Researcher: The target is COX assembly mitochondrial protein from Agamidae: MEAKKGEECQESAERKVRKMEWNTLVVDMMKETAMKLCSEQKKAFNDCCKENGILMTFSCRKESQALKSCINGYYNDPEFVKEHETKYLMKKSQEQKPKN

The starting minibinder is: SEEEAAEPVVDRLKKAGYTTQAERFAYRFRKAIRGGNSKEAKRLILDAAALVIEVARKGDPDDDFLVELRLDFQLLVEAAEQ

Folding the sequences together gives this model.
């Protein structure tokens, strides 16, 4: 039951991203971008972990929840997802073009 | 579930070069969960915490891989508290 994207509305020759590629490469691209966009929450979490060592699993929950919420906010934004799917597809299409 | 939450932690520990320790944790944790042994599962999580801290201390704390490792481990701890 994996019709996650409803891709029928935007399907083209190269726009059908395989589920495996989506679950691996597109998600990796999104994670990288989301971490940059959530830099304040990342810093707060990192600083808390540095101060608390092994106790971070109990002492830094507010900070980890804030970072997770920021990142998940981007993952749940369909425009953010579409941007990265489009970027991946454009990159893959360029690699497949005939070499002149 | 706890088994699902453990998978990202195991994968990252393997990528960090701790494949033997990660696979041993994954095997023992799965057996503890499936056997209903929550005391053993929590003990195994504490052992994994020491490994996660060691990995995080050796690297750049701003490295996204290490940030994600700590986040995934936090999720595992929260799942085990349920």
């Amino acid at each position: 039951m994996e019709a996650k994207k409803g891709e029928e509305c935007q399907e083209s020759a190269e726009r059908k991203v395989r589920k495996m590629e989506w679950n691996t490469l597109v998600v990796d691209m999104m994670k990288e971008t989301a971490m940059k966009l959530c830099s304040e929450q990342k810093k707060a979490f990192n600083d808390c972990c540095k101060e608390n060592g092994i106790l971070m699993t109990f002492s830094c929950r507010k900070e980890s929840q804030a970072l997770k919420s920021c990142i998940n906010g981007y993952y749940n934004d369909p425009e953010f997802v579409k941007e990265h799917e489009t970027k991946y597809l454009m990159k893959k299409s360029q690699e497949q073009k005939p070499k002149n | 579930s706890e088994e699902e939450a453990a998978e990202p932690v195991v994968d990252r520990l393997k990528k960090a070069g701790y494949t033997t320790q990660a696979e041993r944790f994954a095997y023992r944790f799965r057996k503890a969960i499936r056997g209903g042994n929550s005391k053993e599962a929590k003990r195994l999580i504490l052992d994994a915490a020491a490994l996660v801290i060691e990995v995080a201390r050796k690297g750049d704390p701003d490295d996204d891989f290490l940030v994600e490792l700590r986040l995934d481990f936090q999720l595992l701890v929260e799942a085990a508290e349920q």

Modeller: All structures and binding outcomes here are computed, not measured.

Researcher: The binder's Val67, in helix 4, packs against target Met35, Lys42 and Phe45. Would V67T outcompete the starting design?

Modeller: Plausibly yes, by a wide predicted margin, so it becomes the parent. Threonine keeps the Met35 and Lys42 contacts and hydrogen-bonds to target Asn46, which binder Asp62 releases. It probably suits this partly polar spot by adding a hydroxyl within valine's shape.

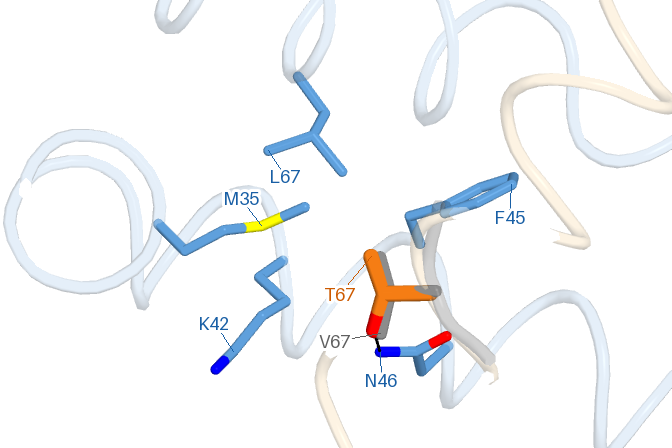
V67T beside target Met35, Lys42, Phe45 and Asn46, with the old side chain gray, the new orange and target residues blue. Dashes in these pictures mark polar contacts in a single prediction; only those that persist from model to model count as bonds in the text.

Researcher: Binder Leu51, in helix 3, has no steady target contact. How does L51I compare with the parent?

Modeller: It probably matches the parent, which stays. Isoleucine makes no steady contact either.

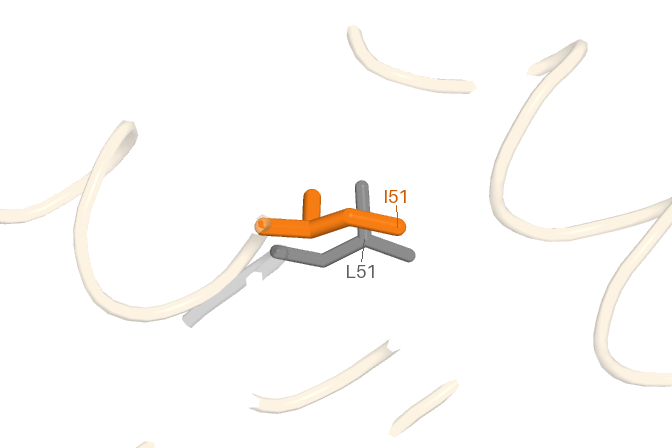
L51I, with no target residue near enough to draw.

Researcher: Binder Glu81 forms a salt bridge with target Arg61. Does E81R improve binding?

Modeller: No, predicted binding is on a par. Arginine puts like charges together, and binder Glu78 loses its bridge to target Lys68, so neither pairing seems essential.

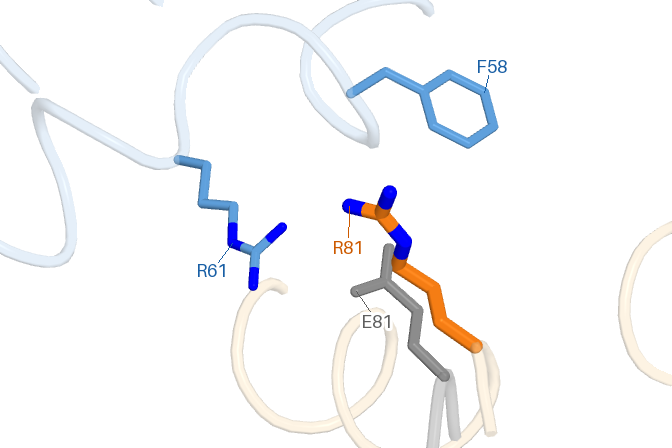
E81R near target Phe58 and Arg61.

Researcher: Binder Phe73 rests against target Met56 and Thr57. Is F73L a stronger binder?

Modeller: Yes, it is predicted to be stronger and becomes the parent. Leucine only grazes Met56, so the contacts don't explain the gain.

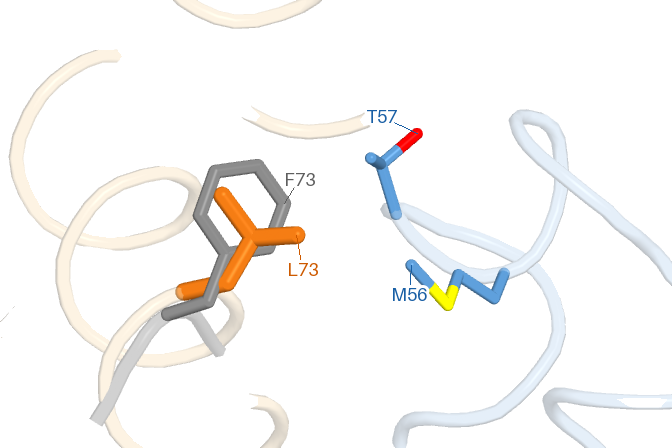
F73L beside target Met56 and Thr57.

Researcher: Binder Arg70 lies against target Phe45 and Cys49 and hydrogen-bonds to Asn46. What's the likely effect of R70L?

Modeller: Likely a loss in binding, so Arg70 stays. Leucine keeps the packing and adds Met56, but cannot hydrogen-bond to Asn46, and neighboring contacts shift. The site may need both arginine's greasy stem and its polar tip.

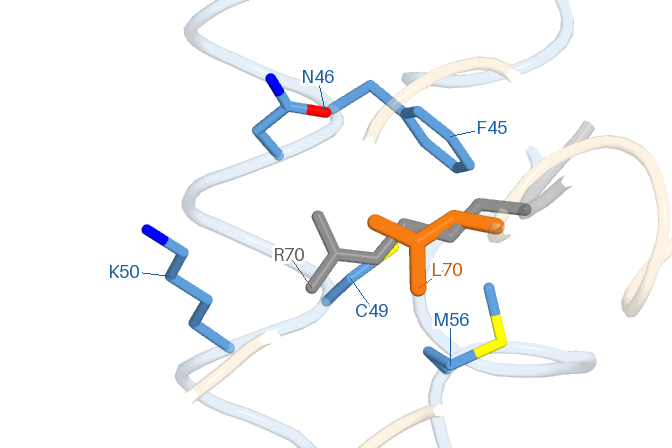
R70L among target Phe45, Asn46, Cys49 and Met56.

Researcher: Binder Glu68 touches target Met35, and Glu81 pairs with Arg61. Binder Gln74 contacts Phe45, Thr57 and Ser64 and hydrogen-bonds to Met56's backbone. Gain, loss or no change from E68R/Q74Y/E81Y?

Modeller: A predicted loss, so none is kept. Arg68 touches target Lys31 and Met35, bonding to Lys31's backbone. Tyr74 leaves Phe45 and Met56, lying against Thr57, Cys60, Arg61 and Ser64 and bonding to Arg61's backbone. Tyr81 trades its salt bridge for Phe58. Removing two acids beside basic target residues may hurt, but no single substitution can be blamed.

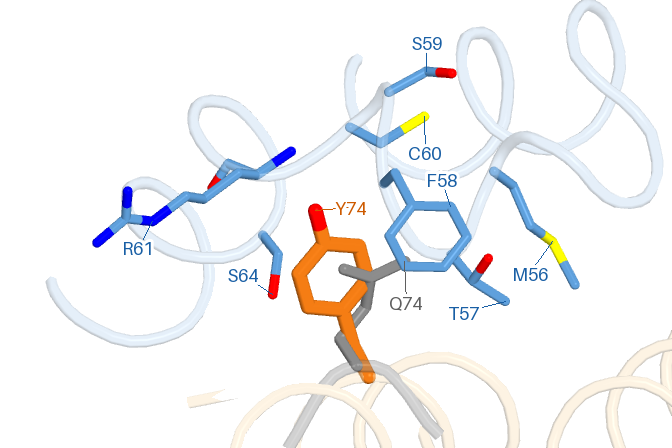
Q74Y near target Met56, Thr57, Cys60, Arg61 and Ser64.

Researcher: The binder's own Lys31, in helix 2, has no steady target contact. Would K31E outcompete the parent?

Modeller: Plausibly not; they look evenly matched. Glutamate finds no partner either, which probably makes the charge reversal irrelevant.

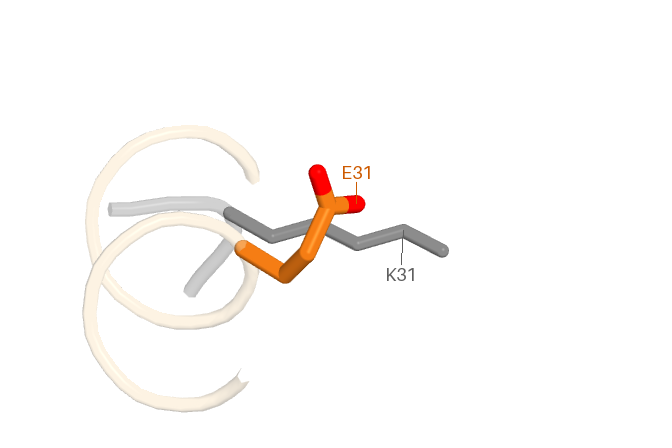
K31E, with no target residue within drawing range.

Researcher: Binder Asp64 touches target Met35 and forms a salt bridge with Lys42. Evaluate D64N against the parent.

Modeller: It probably matches the parent, so Asp64 stays. Asparagine keeps Met35 and hydrogen-bonds to Lys42, suggesting a neutral polar group suffices.

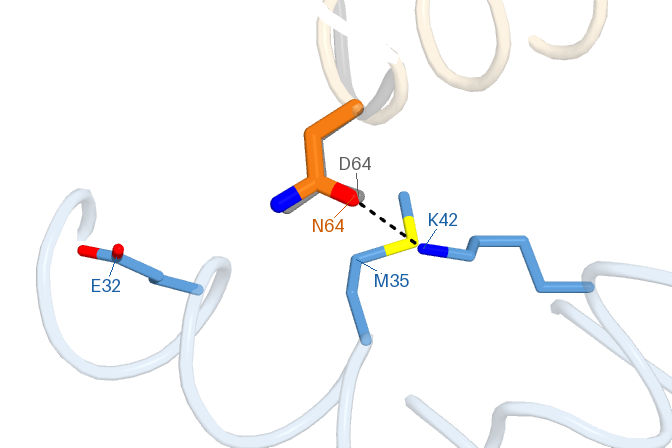
D64N beside target Glu32, Met35 and Lys42.

Researcher: Binder Asp64 and Gln74 sit as before, and Leu75 skims target Lys68. Does D64N/Q74F/L75D improve on the parent?

Modeller: Yes, predicted binding improves, and all three carry forward. Asn64 again bonds to Lys42. Phe74 nestles among target Phe45, Cys49, Met56, Thr57, Cys60 and Ser64, a largely nonpolar patch suited to an aromatic ring, while Asp75 forms a salt bridge with Lys68. Since D64N alone changes little, the gain probably comes from one or both of the others.

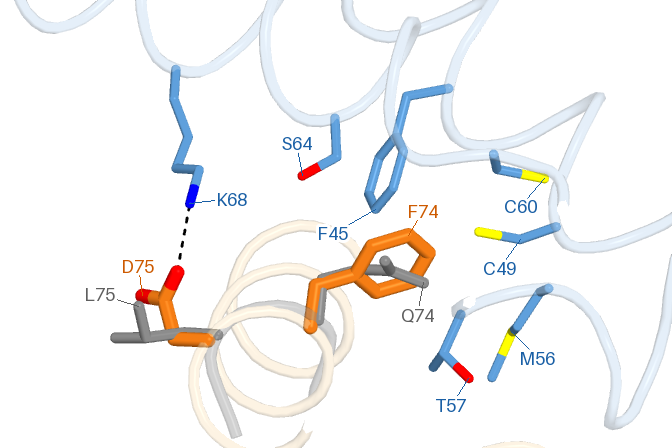
Q74F/L75D with target Phe45, Cys49, Met56, Cys60 and Lys68.

Researcher: In this parent, binder Arg70 still contacts target Phe45, Cys49 and Asn46. Is R70L stronger here?

Modeller: No, it is predicted to be weaker and is dropped. Leucine again gains Met56 and forfeits the Asn46 hydrogen bond, so extra nonpolar contact apparently cannot compensate.

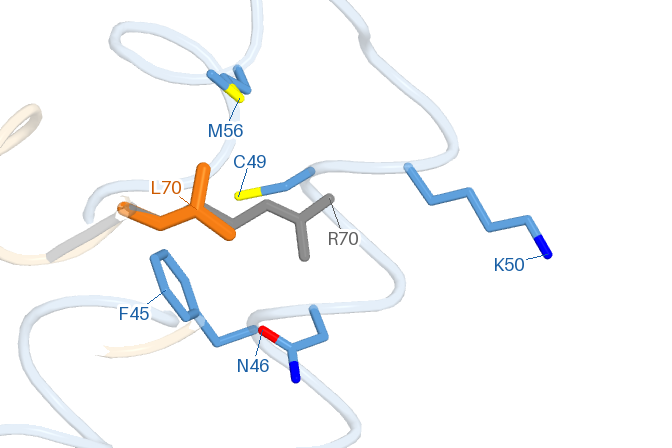
R70L near target Phe45, Asn46, Cys49 and Met56.

Researcher: Binder Asp63 forms a salt bridge with target Lys42. What's the likely effect of D63E?

Modeller: Likely no real change, so Asp63 stays. The longer acid makes the same bridge, suggesting either length fits.

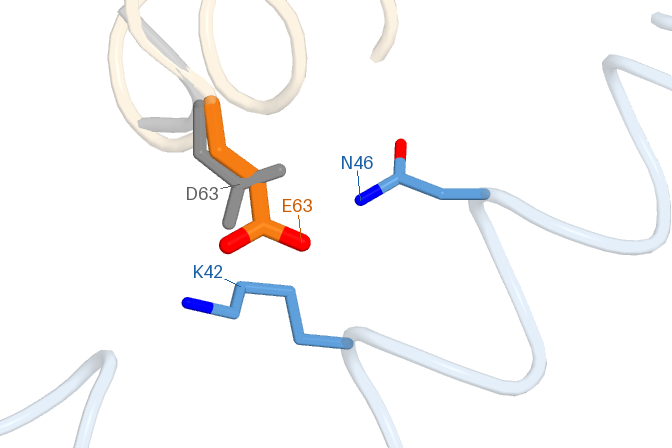
D63E beside target Lys42 and Asn46.

Researcher: In binder helix 3, Val52 brushes target Met56, Ile53 meets the target loop at Gly53 and Ile54, and Gly59 has no steady contact. Gain, loss or no change from V52I/I53V/G59P?

Modeller: No predicted change, so the parent stands. Ile52 packs against Met56, Val53 keeps both loop contacts, and Pro59 stays clear. Binder Leu46 and Ala49 also gain contacts, but extra packing along this flank seems to add little.

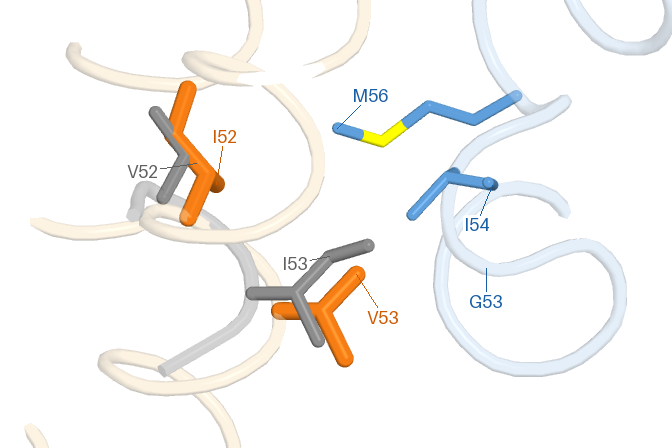
V52I/I53V near target Gly53, Ile54 and Met56.

Researcher: Binder Glu2, in helix 1, has no steady target contact. Would E2L outcompete the parent?

Modeller: Plausibly not; they look level. Leucine also stays off the interface.

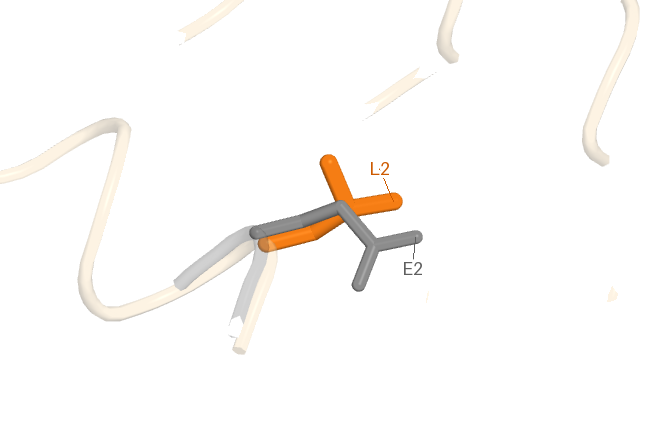
E2L, with no target residue close enough to show.

Researcher: Back at binder Arg70, which packs against target Phe45 and Cys49 and bonds to Asn46, how does R70S compare?

Modeller: It probably underperforms the parent and is dropped. Serine retains only Phe45. It is polar but presumably too short to reach Asn46, the bond leucine also loses.

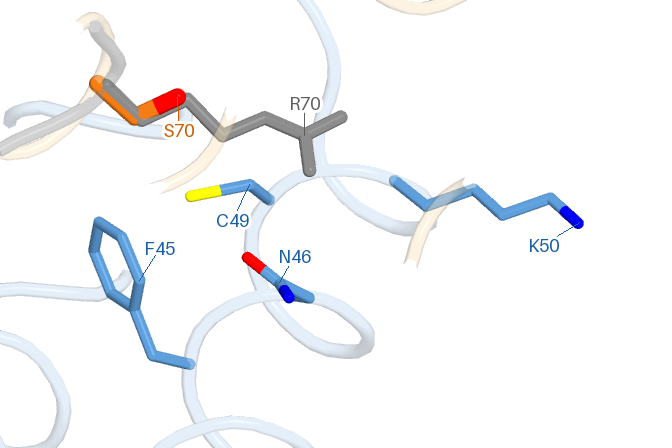
R70S beside target Phe45, Asn46 and Cys49.

Researcher: Binder Asn64 bonds to target Lys42, Thr67 bonds to Asn46, both touch Met35, and Phe74 fills the patch around Phe45 and Met56. Does N64Y/T67V/F74S improve binding?

Modeller: No, predicted binding falls sharply, and the parent stays. Tyr64 lies against Glu32 and Met35 without bonding to Lys42. Val67 keeps its packing but loses the Asn46 bond, and Ser74 scarcely reaches Met56 and Ser64. Binder Asp63 also loses its salt bridge. Earlier rounds make the missing hydroxyl and the vacated patch plausible causes, though their shares cannot be separated.

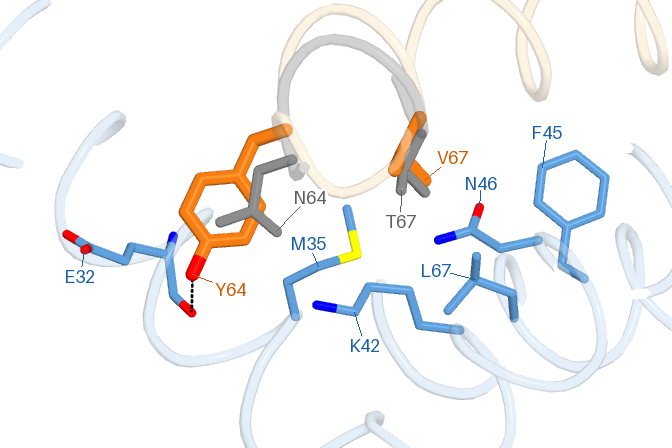
N64Y/T67V near target Glu32, Met35, Lys42, Phe45 and Asn46.

Researcher: Binder Ile53 contacts target Gly53 and Ile54. Is I53V alone a stronger binder?

Modeller: No, it is expected to bind about as well, so Ile53 stays. Valine keeps both contacts, suggesting the extra carbon is dispensable.

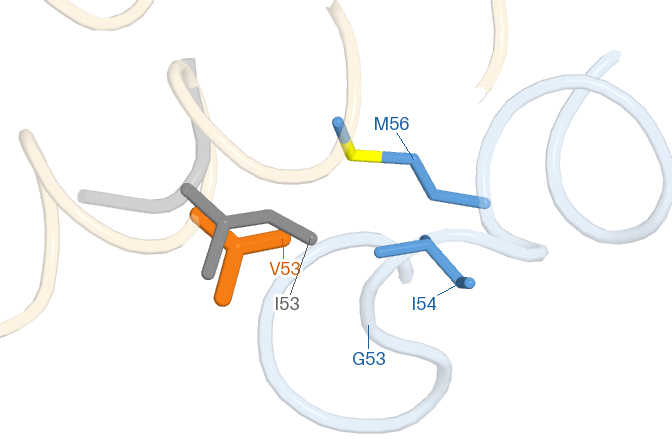
I53V beside target Gly53, Ile54 and Met56.

Researcher: Binder Arg12, in helix 1, sits near the like-charged target Lys31. What's the likely effect of R12K?

Modeller: Likely no real change, so it isn't kept. Lysine avoids that close approach, but binder Glu68 loses its salt bridge to target Lys31. The effects may cancel, or both may be minor.

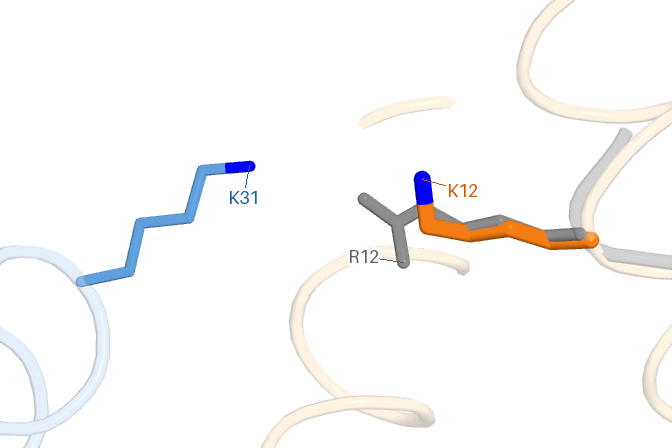
R12K near target Lys31.

Researcher: Binder Leu46, in helix 3, just grazes target Ile54. Gain, loss or no change from L46F?

Modeller: No predicted change. The ring packs against Ile54 and Phe58, but this flank again seems to offer little.

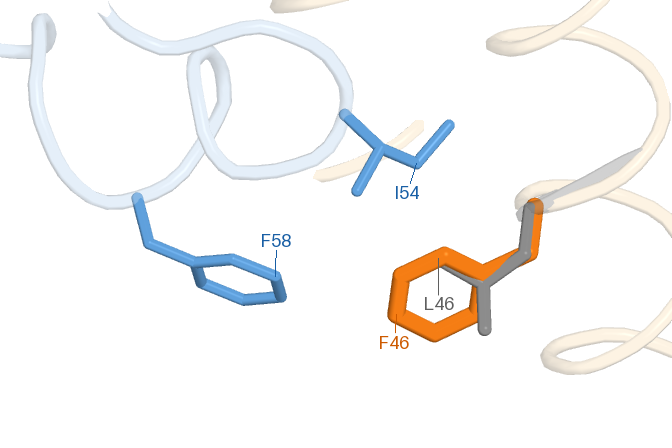
L46F beside target Ile54 and Phe58.

Researcher: Which design is best overall?

Modeller: The one carrying D64N/V67T/F73L/Q74F/L75D, predicted to bind far better than the start: SEEEAAEPVVDRLKKAGYTTQAERFAYRFRKAIRGGNSKEAKRLILDAAALVIEVARKGDPDDNFLTELRLDLFDLVEAAEQ

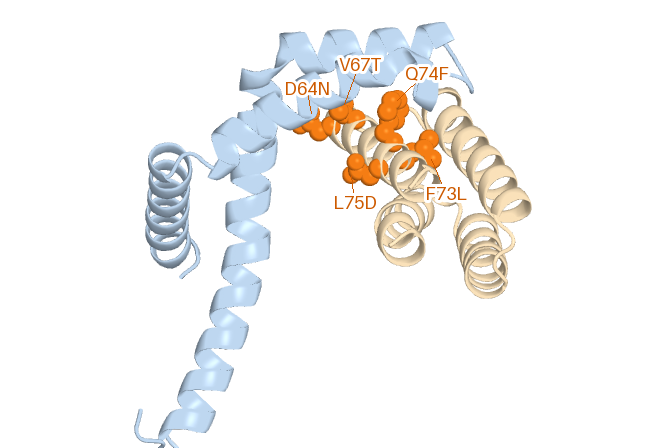
The final complex, with the target pale blue, the binder pale orange and side chains that differ from the start as orange spheres.

Researcher: What does this target want from a binder?

Modeller: The predictions favor an interface carried by binder helix 4, with Thr67 and Arg70 each combining packing with a hydrogen bond to target Asn46. They prefer leucine to phenylalanine at binder position 73. They also favor Phe74 in the patch around target Phe45, Cys49 and Met56 together with Asp75 facing target Lys68, though neither is tested alone. Opposite target Lys42, either acid serves at binder position 63, and aspartate or asparagine at 64.

The predictions argue against valine at 67, leucine or serine at 70, and combinations that pull position 74 away from target Phe45. Extra bulk on helix 3 and substitutions away from the interface bring no predicted benefit.